Target, a prophage protein: MTGNIHDKYEGLCLAPDSFANNIHNLLCAVVVLQMSDNDAIKRTGDEVLEFARCYAEAAAEKELTS

Starting design, an 80-residue minibinder: NNAGMTPAEAIYEAMSYEEKKQAVEEFAAILKQVLEETKEALAESGSGERRERLKRKIKKLEKIIKSMEYFLKKMEEAAQ

Predicted complex (target, then binder):
């Protein structure tokens, strides 16, 4: 059971200004990793993109239920 | 056939070397934080499906972090 008074997704703050900064960093990492010629690194980029999608989904759901 | 640049390619080409390196370094730091939080949750877990999910998550995070560290090493080698 969560007793955390800070709204977080996997350690990332969901507050709008923190979210904007964090999503920018995540997406920049996605772009760099996906442009690699190495298939394993490209797959890592895909996983980062999925992480970012889930983070944004959590932020959007919080907004809708508040 | 696509003759033009995709949006992702355009962003990549616009990023400086330092911006590319920093983006990967910062994300690796985020994942290391997530990893530590996951290990703490595992230490508090009992037995069952949640514990097994946490173990799988840790293994996945470790693989991703290792891939990112390898990528950073290759970036530095290419810049020499």

The site is largely helical. Target residues L26, C28, A29, V31, V32, L33, M35, I41, V48 and F51 form a hydrophobic surface, accompanied by polar N22, N25, T44 and E47 and a loop carrying E10, G11 and L12. Binder helix 1 lies near target M35, helix 2 runs from target V32 to the loop, and helix 3 reaches target E10, E47 and I41.

All structures and outcomes here are computed, not measured. Each variant is built on and compared with the reference, the best design so far, which is initially the starting design.

## Variant 1: M15V/Q33H

Benchmarked against the reference, M15V/Q33H ranks lower for predicted binding. In the reference, binder loop residue M15 rests against target C28 and V32, and Q33 in helix 2 hydrogen-bonds to the backbone of target G11. Valine may lack methionine's reach, but the variant cannot be placed reliably, and neither mutation is isolated.

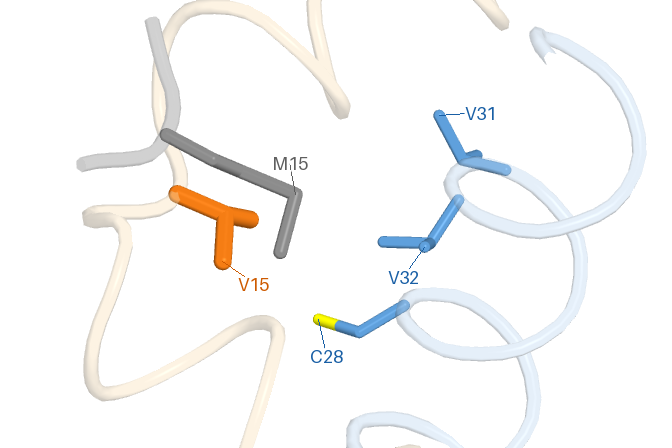
Binder M15V beside target C28, V31 and V32, with the old side chain gray, the new one orange and target residues blue. Dashes in these pictures mark polar contacts in a single prediction; the discussion ignores those that don't recur across predictions.

## Variant 2: V24F/E26N

V24F/E26N is predicted to give a poorer binder than the reference. Both positions lie in binder helix 2, where V24 touches target V32 and E26 hydrogen-bonds to target N25. No dependable bound arrangement emerges. One possibility is that phenylalanine is too bulky for the space between the helices.

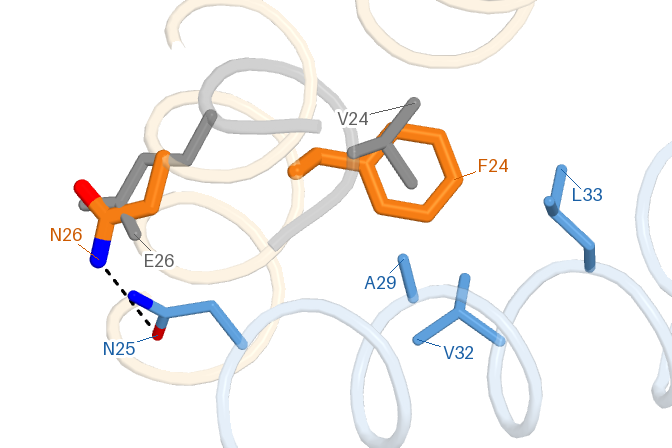
Binder V24F/E26N with target N25, A29, V32 and L33.

## Variant 3: E26N/Q33S

For E26N/Q33S, predicted affinity improves greatly. In binder helix 2, N26 keeps the hydrogen bond to target N25 and also nestles against it, while S33 gives up the backbone bond to target G11. Binder F27 and M68 gain contact with target L33, and binder Y70 leaves target I41. A shorter, neutral amide may let the helix seat more closely, although either mutation could be responsible. Both are carried forward in the new reference.

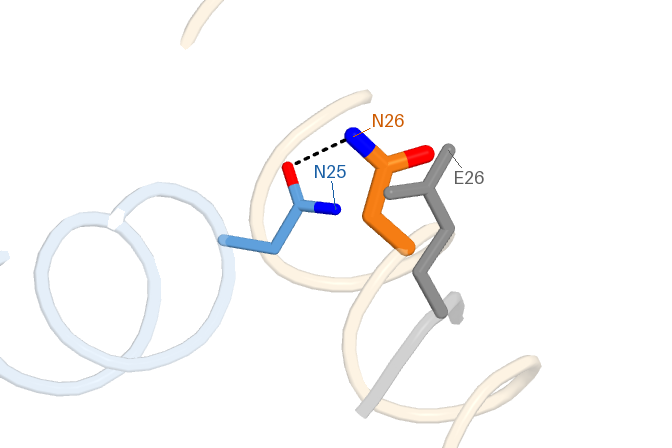
Binder E26N beside target N25.

## Variant 4: K20W/V24F

Against the reference, K20W/V24F ranks far lower for predicted binding. K20 and V24, a turn apart in binder helix 2, both lean on target V32 before mutation. Two aromatic rings could crowd that valine, but the variant's placement is too uncertain to confirm this.

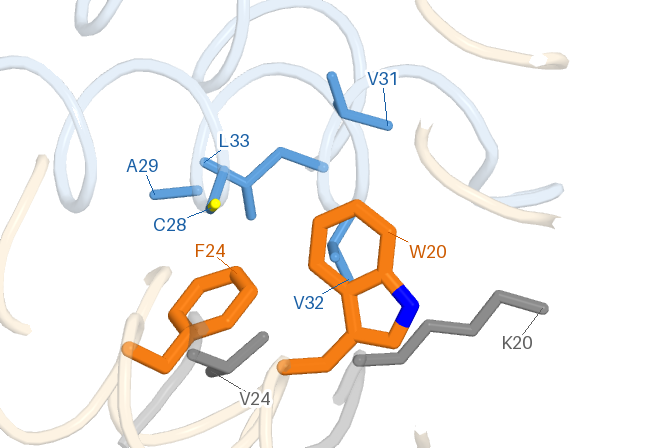
Binder K20W/V24F with target C28, A29, V31, V32 and L33.

## Variant 5: E37L/K57I

E37L/K57I is expected to make a much poorer binder. In the current reference, binder E37 (helix 2) and K57 (helix 3) form salt bridges with target K8 and E10, respectively. Aliphatic replacements cannot pair with these charges, which may explain why no reliable complex is obtained.

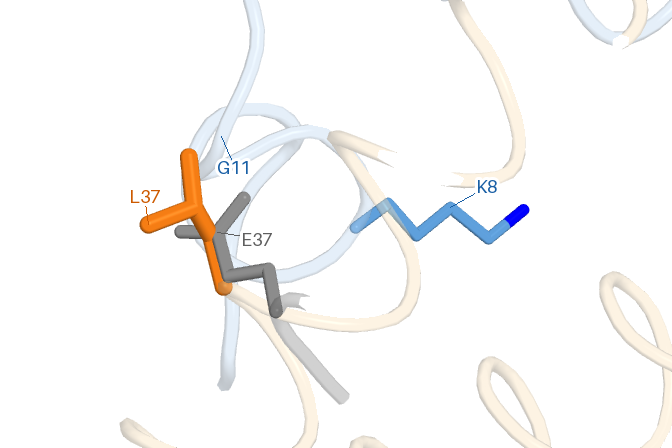
Binder E37L near target K8 and G11.

## Variant 6: Y12W/M68I

For Y12W/M68I, computed affinity declines sharply. Y12 in binder helix 1 normally covers target V31, V32 and M35, and M68 in helix 3 meets target L33. The variant's contacts cannot be assigned with confidence. The larger indole or the less flexible, β-branched isoleucine may fit badly despite being hydrophobic.

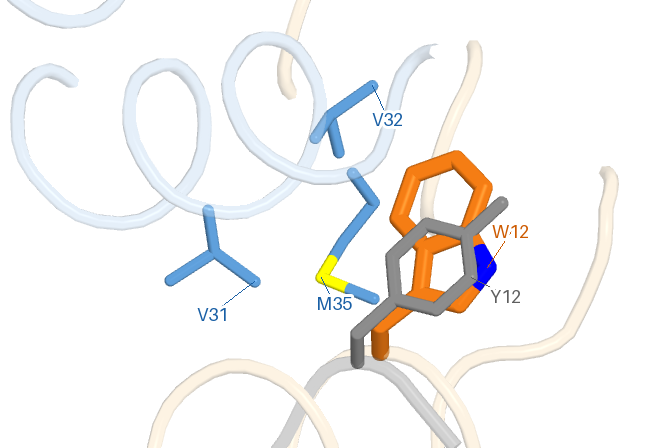
Binder Y12W with target V31, V32 and M35.

## Variant 7: A23S/I30T

Compared with the reference, A23S/I30T ranks far lower for modelled binding. In binder helix 2, S23 retains alanine's contact with target C28, while T30 keeps target L12 but loses L26. Binder F27 also loses target L33. Both mutations bring hydroxyls to nonpolar neighbors, a probable desolvation cost that new contacts elsewhere, such as binder I64 with target T44, do not appear to repay.

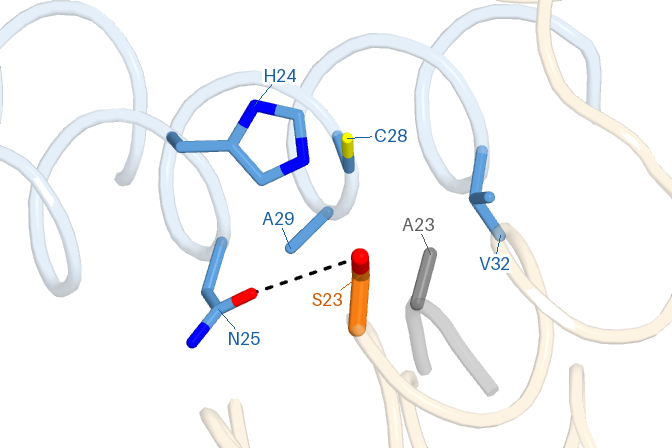
Binder A23S among target H24, N25, C28, A29 and V32.

## Variant 8: E9M/F27W

E9M/F27W gives a binder predicted to be much poorer than the reference. Binder M9 in helix 1 touches target M35, as glutamate does. W27 in helix 2 preserves the contacts with target L26, A29 and V48 but loses L33, while binder S67 gains a hydrogen bond to target T44. Tryptophan may be oversized here, though these modest changes do not explain so large a drop.

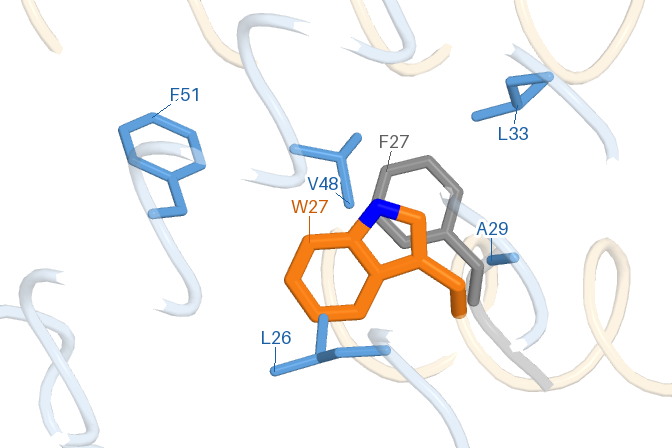
Binder F27W with target L26, A29, L33, V48 and F51.

## Variant 9: A23I/S67W

For A23I/S67W, predicted affinity falls steeply. I23 in binder helix 2 extends from target C28 to A29. In helix 3, W67 lies against target A40, whereas serine only grazes target I41. Binder N26 loses its hold on target N25, and binder F27 loses target L33, suggesting that the added bulk displaces helix 2.

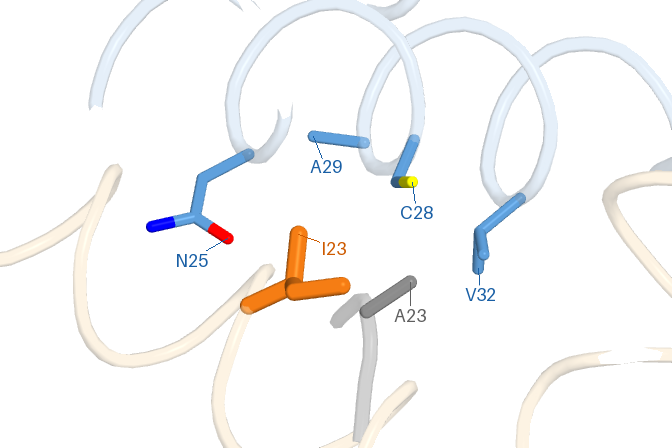
Binder A23I beside target N25, C28, A29 and V32.

## Variant 10: I30F/M68A

Benchmarked against the reference, I30F/M68A ranks far lower for computed binding. F30 in binder helix 2 adds target N22 to the existing L12 and L26 contacts, but A68 in helix 3 no longer reaches target L33. Binder F27 also leaves L33, and binder N26 separates from target N25. Either wedging by the ring or loss of methionine packing could account for the decline.

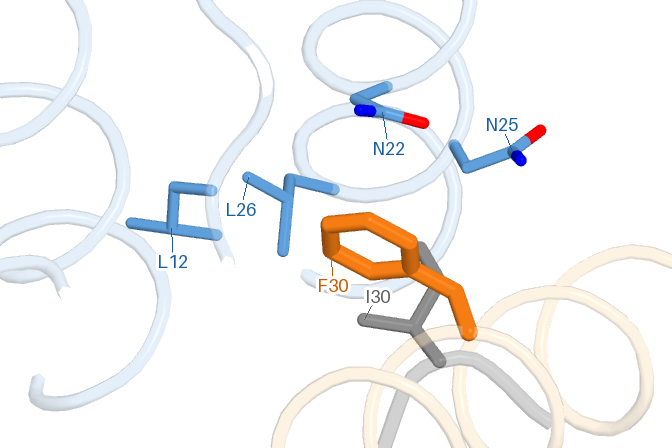
Binder I30F with target L12, N22, N25 and L26.

## Variant 11: E9Y/V24F

E9Y/V24F is modelled as a much poorer binder. In the reference, binder E9 (helix 1) contacts target M35 and V24 (helix 2) contacts target V32; the variant has no well-defined position on the target. V24F has now fared poorly with three different partners, which suggests a size limit at position 24 without isolating it.

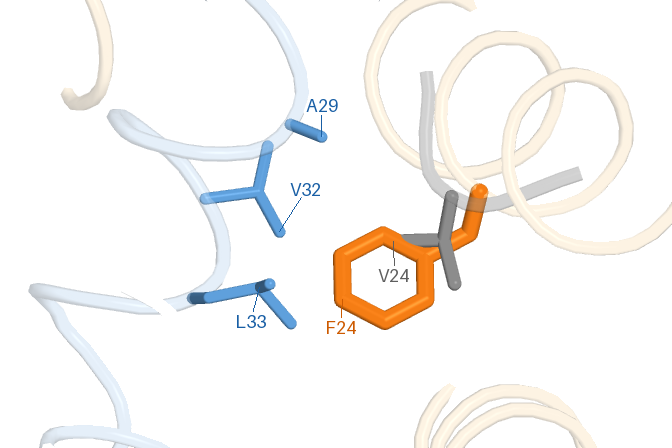
Binder V24F, laid onto the earlier design's pose, with target A29, V32 and L33.

## Variant 12: E18K/I30F

For E18K/I30F, expected affinity drops substantially. Position 18 in binder helix 2 has no persistent target contact with either charge. Farther along, F30 keeps target L12 but exchanges L26 for E10, G11 and F51. As in the other I30F variant, binder N26 loses target N25 and binder F27 loses target L33, so the ring plausibly gains its contacts at its neighbors' expense.

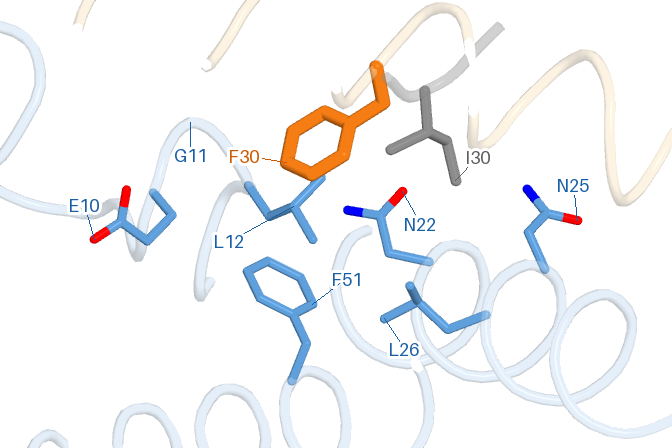
Binder I30F among target E10, G11, L12, N22, N25, L26 and F51.

## Variant 13: A23G/I30E

Relative to the reference, A23G/I30E ranks far lower for predicted binding. In binder helix 2, G23 only brushes target N25 and C28, whereas alanine sits against C28. E30 retains target L12 but loses L26, and the hydrogen bond from binder N26 to target N25 disappears. Glycine may destabilize the helix, and a carboxylate probably suits the leucines poorly.

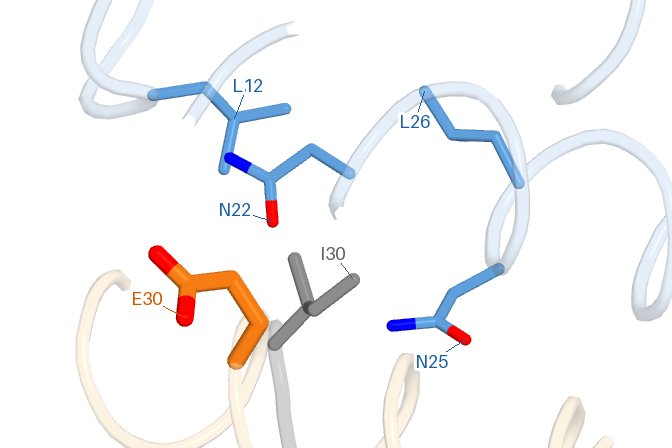
Binder I30E with target L12, N22, N25 and L26.

## Variant 14: F27A/K63R

F27A/K63R is predicted to give a better binder than the reference. A27 in binder helix 2 keeps target L26 but relinquishes A29, L33 and V48. In helix 3, R63 forms a salt bridge with target E47, where lysine has no lasting contact. Binder V24, I30 and L31 gain target L33, N22 and F51, respectively, although the bridge from binder E37 to target K8 is lost.

Removing the ring may let the surrounding side chains settle closer, and arginine may add an anchor, but their contributions are not separated here. Both mutations join E26N/Q33S in the new reference.

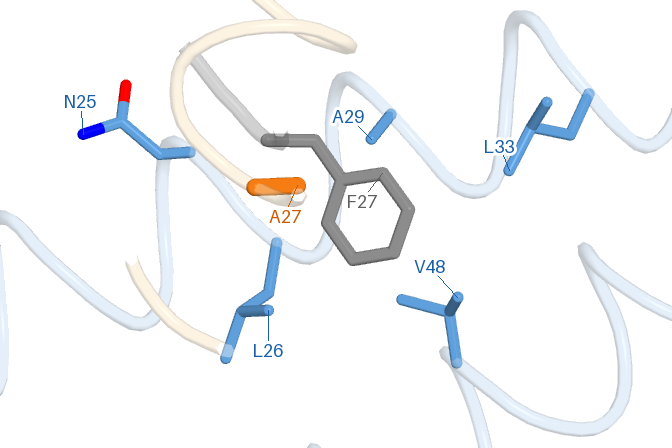
Binder F27A with target N25, L26, A29, L33 and V48.

## Variant 15: S67A/F71Y

For S67A/F71Y, predicted affinity holds about steady, and the reference is retained. In binder helix 3, A67 still touches target T44 but lacks serine's hydrogen bond. Y71 meets target V32, L33 and I41, just as phenylalanine does. The bond appears dispensable and the ring hydroxyl tolerated, unless their effects cancel.

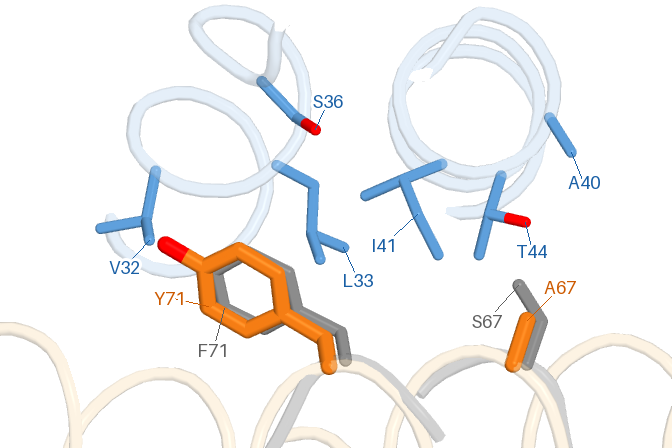
Binder S67A/F71Y with target V32, L33, S36, A40, I41 and T44.

## Variant 16: Y12F/R63I

Benchmarked against the reference, Y12F/R63I ranks about equally for predicted binding and is not carried forward. F12 in binder helix 1 keeps target V32 and M35 but loses V31. I63 in helix 3 forfeits the salt bridge to target E47. That bridge therefore seems inessential, which cautions against crediting the earlier gain to K63R alone.

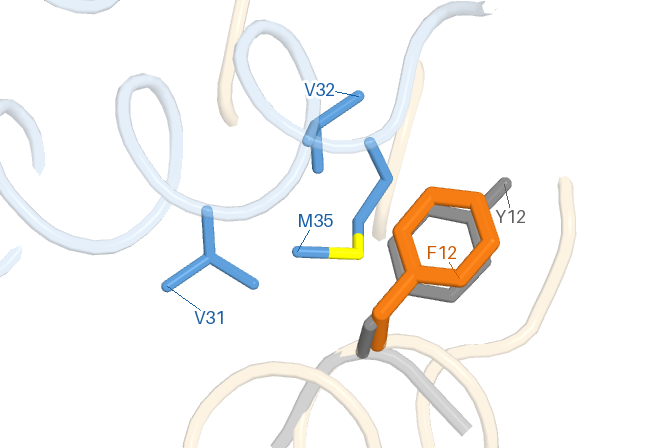
Binder Y12F beside target V31, V32 and M35.

## Variant 17: V34H/F71I

V34H/F71I is expected to make a poorer binder. H34 in binder helix 2 retains target E10, L12 and F51, adding Y9 and a hydrogen bond to the E10 backbone. I71 in helix 3 keeps target L33 and I41 but trades V32 for T44. Binder R50 gains salt bridges to target D7 and E10, while binder V24 and I30 lose target L33 and L12, respectively. The lost hydrophobic packing may outweigh the polar gains.

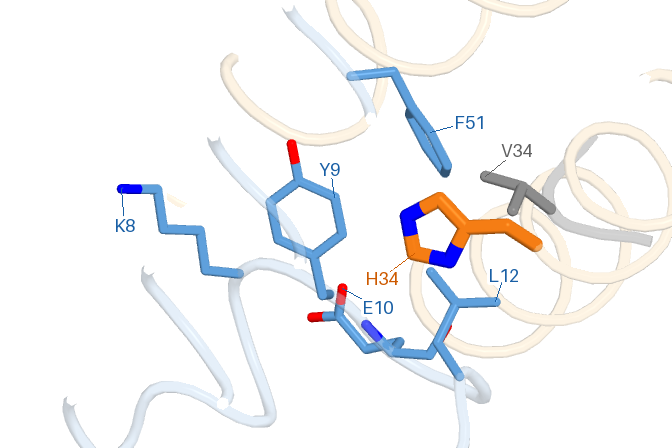
Binder V34H with target K8, Y9, E10, L12 and F51.

## Variant 18: N26S/R50E

For N26S/R50E, computed affinity is roughly unchanged, and the reference stands. S26 in binder helix 2 stays against target N25 without asparagine's hydrogen bond. Position 50 in helix 3 makes no sustained target contact before or after. Compact size or neutrality at position 26 may thus matter more than the bond itself.

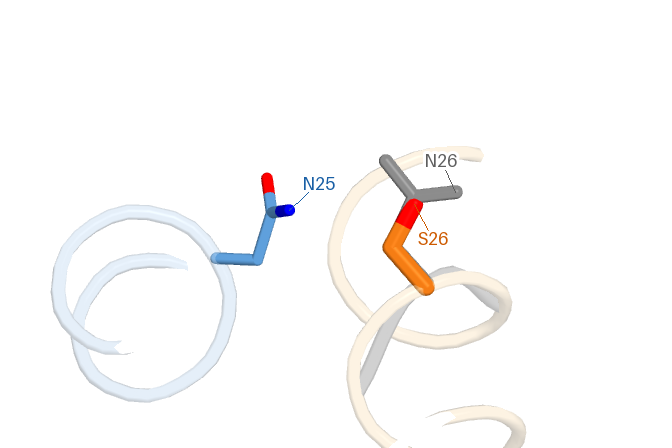
Binder N26S beside target N25.

## The resulting design and the target's preferences

The best design overall carries E26N/F27A/Q33S/K63R. It ranks far above the start for predicted binding, and its interface is modelled with confidence.

Final sequence: NNAGMTPAEAIYEAMSYEEKKQAVENAAAILKSVLEETKEALAESGSGERRERLKRKIKKLERIIKSMEYFLKKMEEAAQ

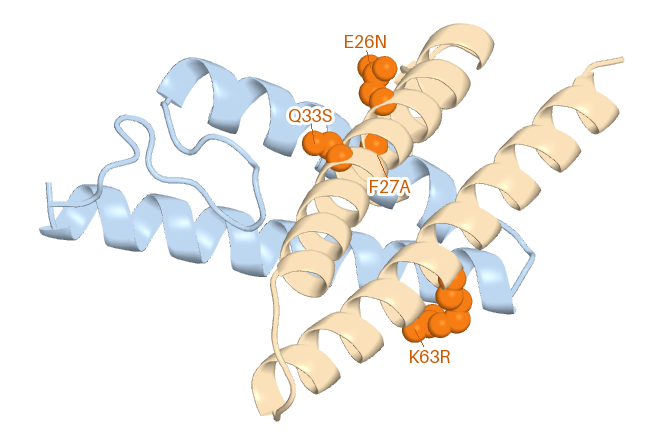
The final complex, with the target pale blue, the binder pale orange and the side chains changed by E26N/F27A/Q33S/K63R as orange spheres.

Because mutations come in pairs, preferences at single positions remain inferences. The predictions favor a closely fitting face of small and aliphatic residues on binder helix 2: A23 against target C28, V24 against A29, V32 and L33, and A27 against L26. Binder I30, L31 and V34 continue that face over target L12, L26 and F51. Alongside it, the favored designs have phenylalanine or tyrosine at binder positions 12 and 71, both meeting target V32, and flexible M68 reaching target L33 and V48.

At the polar margins, the predictions favor compact, neutral asparagine or serine at binder position 26, and keeping the charged E37 and K57 near the target loop, with K57 bridging to target E10. The polar interactions of binder R63 and S67 appear optional. They disfavor added bulk at binder positions 23, 24 and 27, polar or aromatic replacements for I30, and extra peripheral contacts gained at the cost of central hydrophobic packing.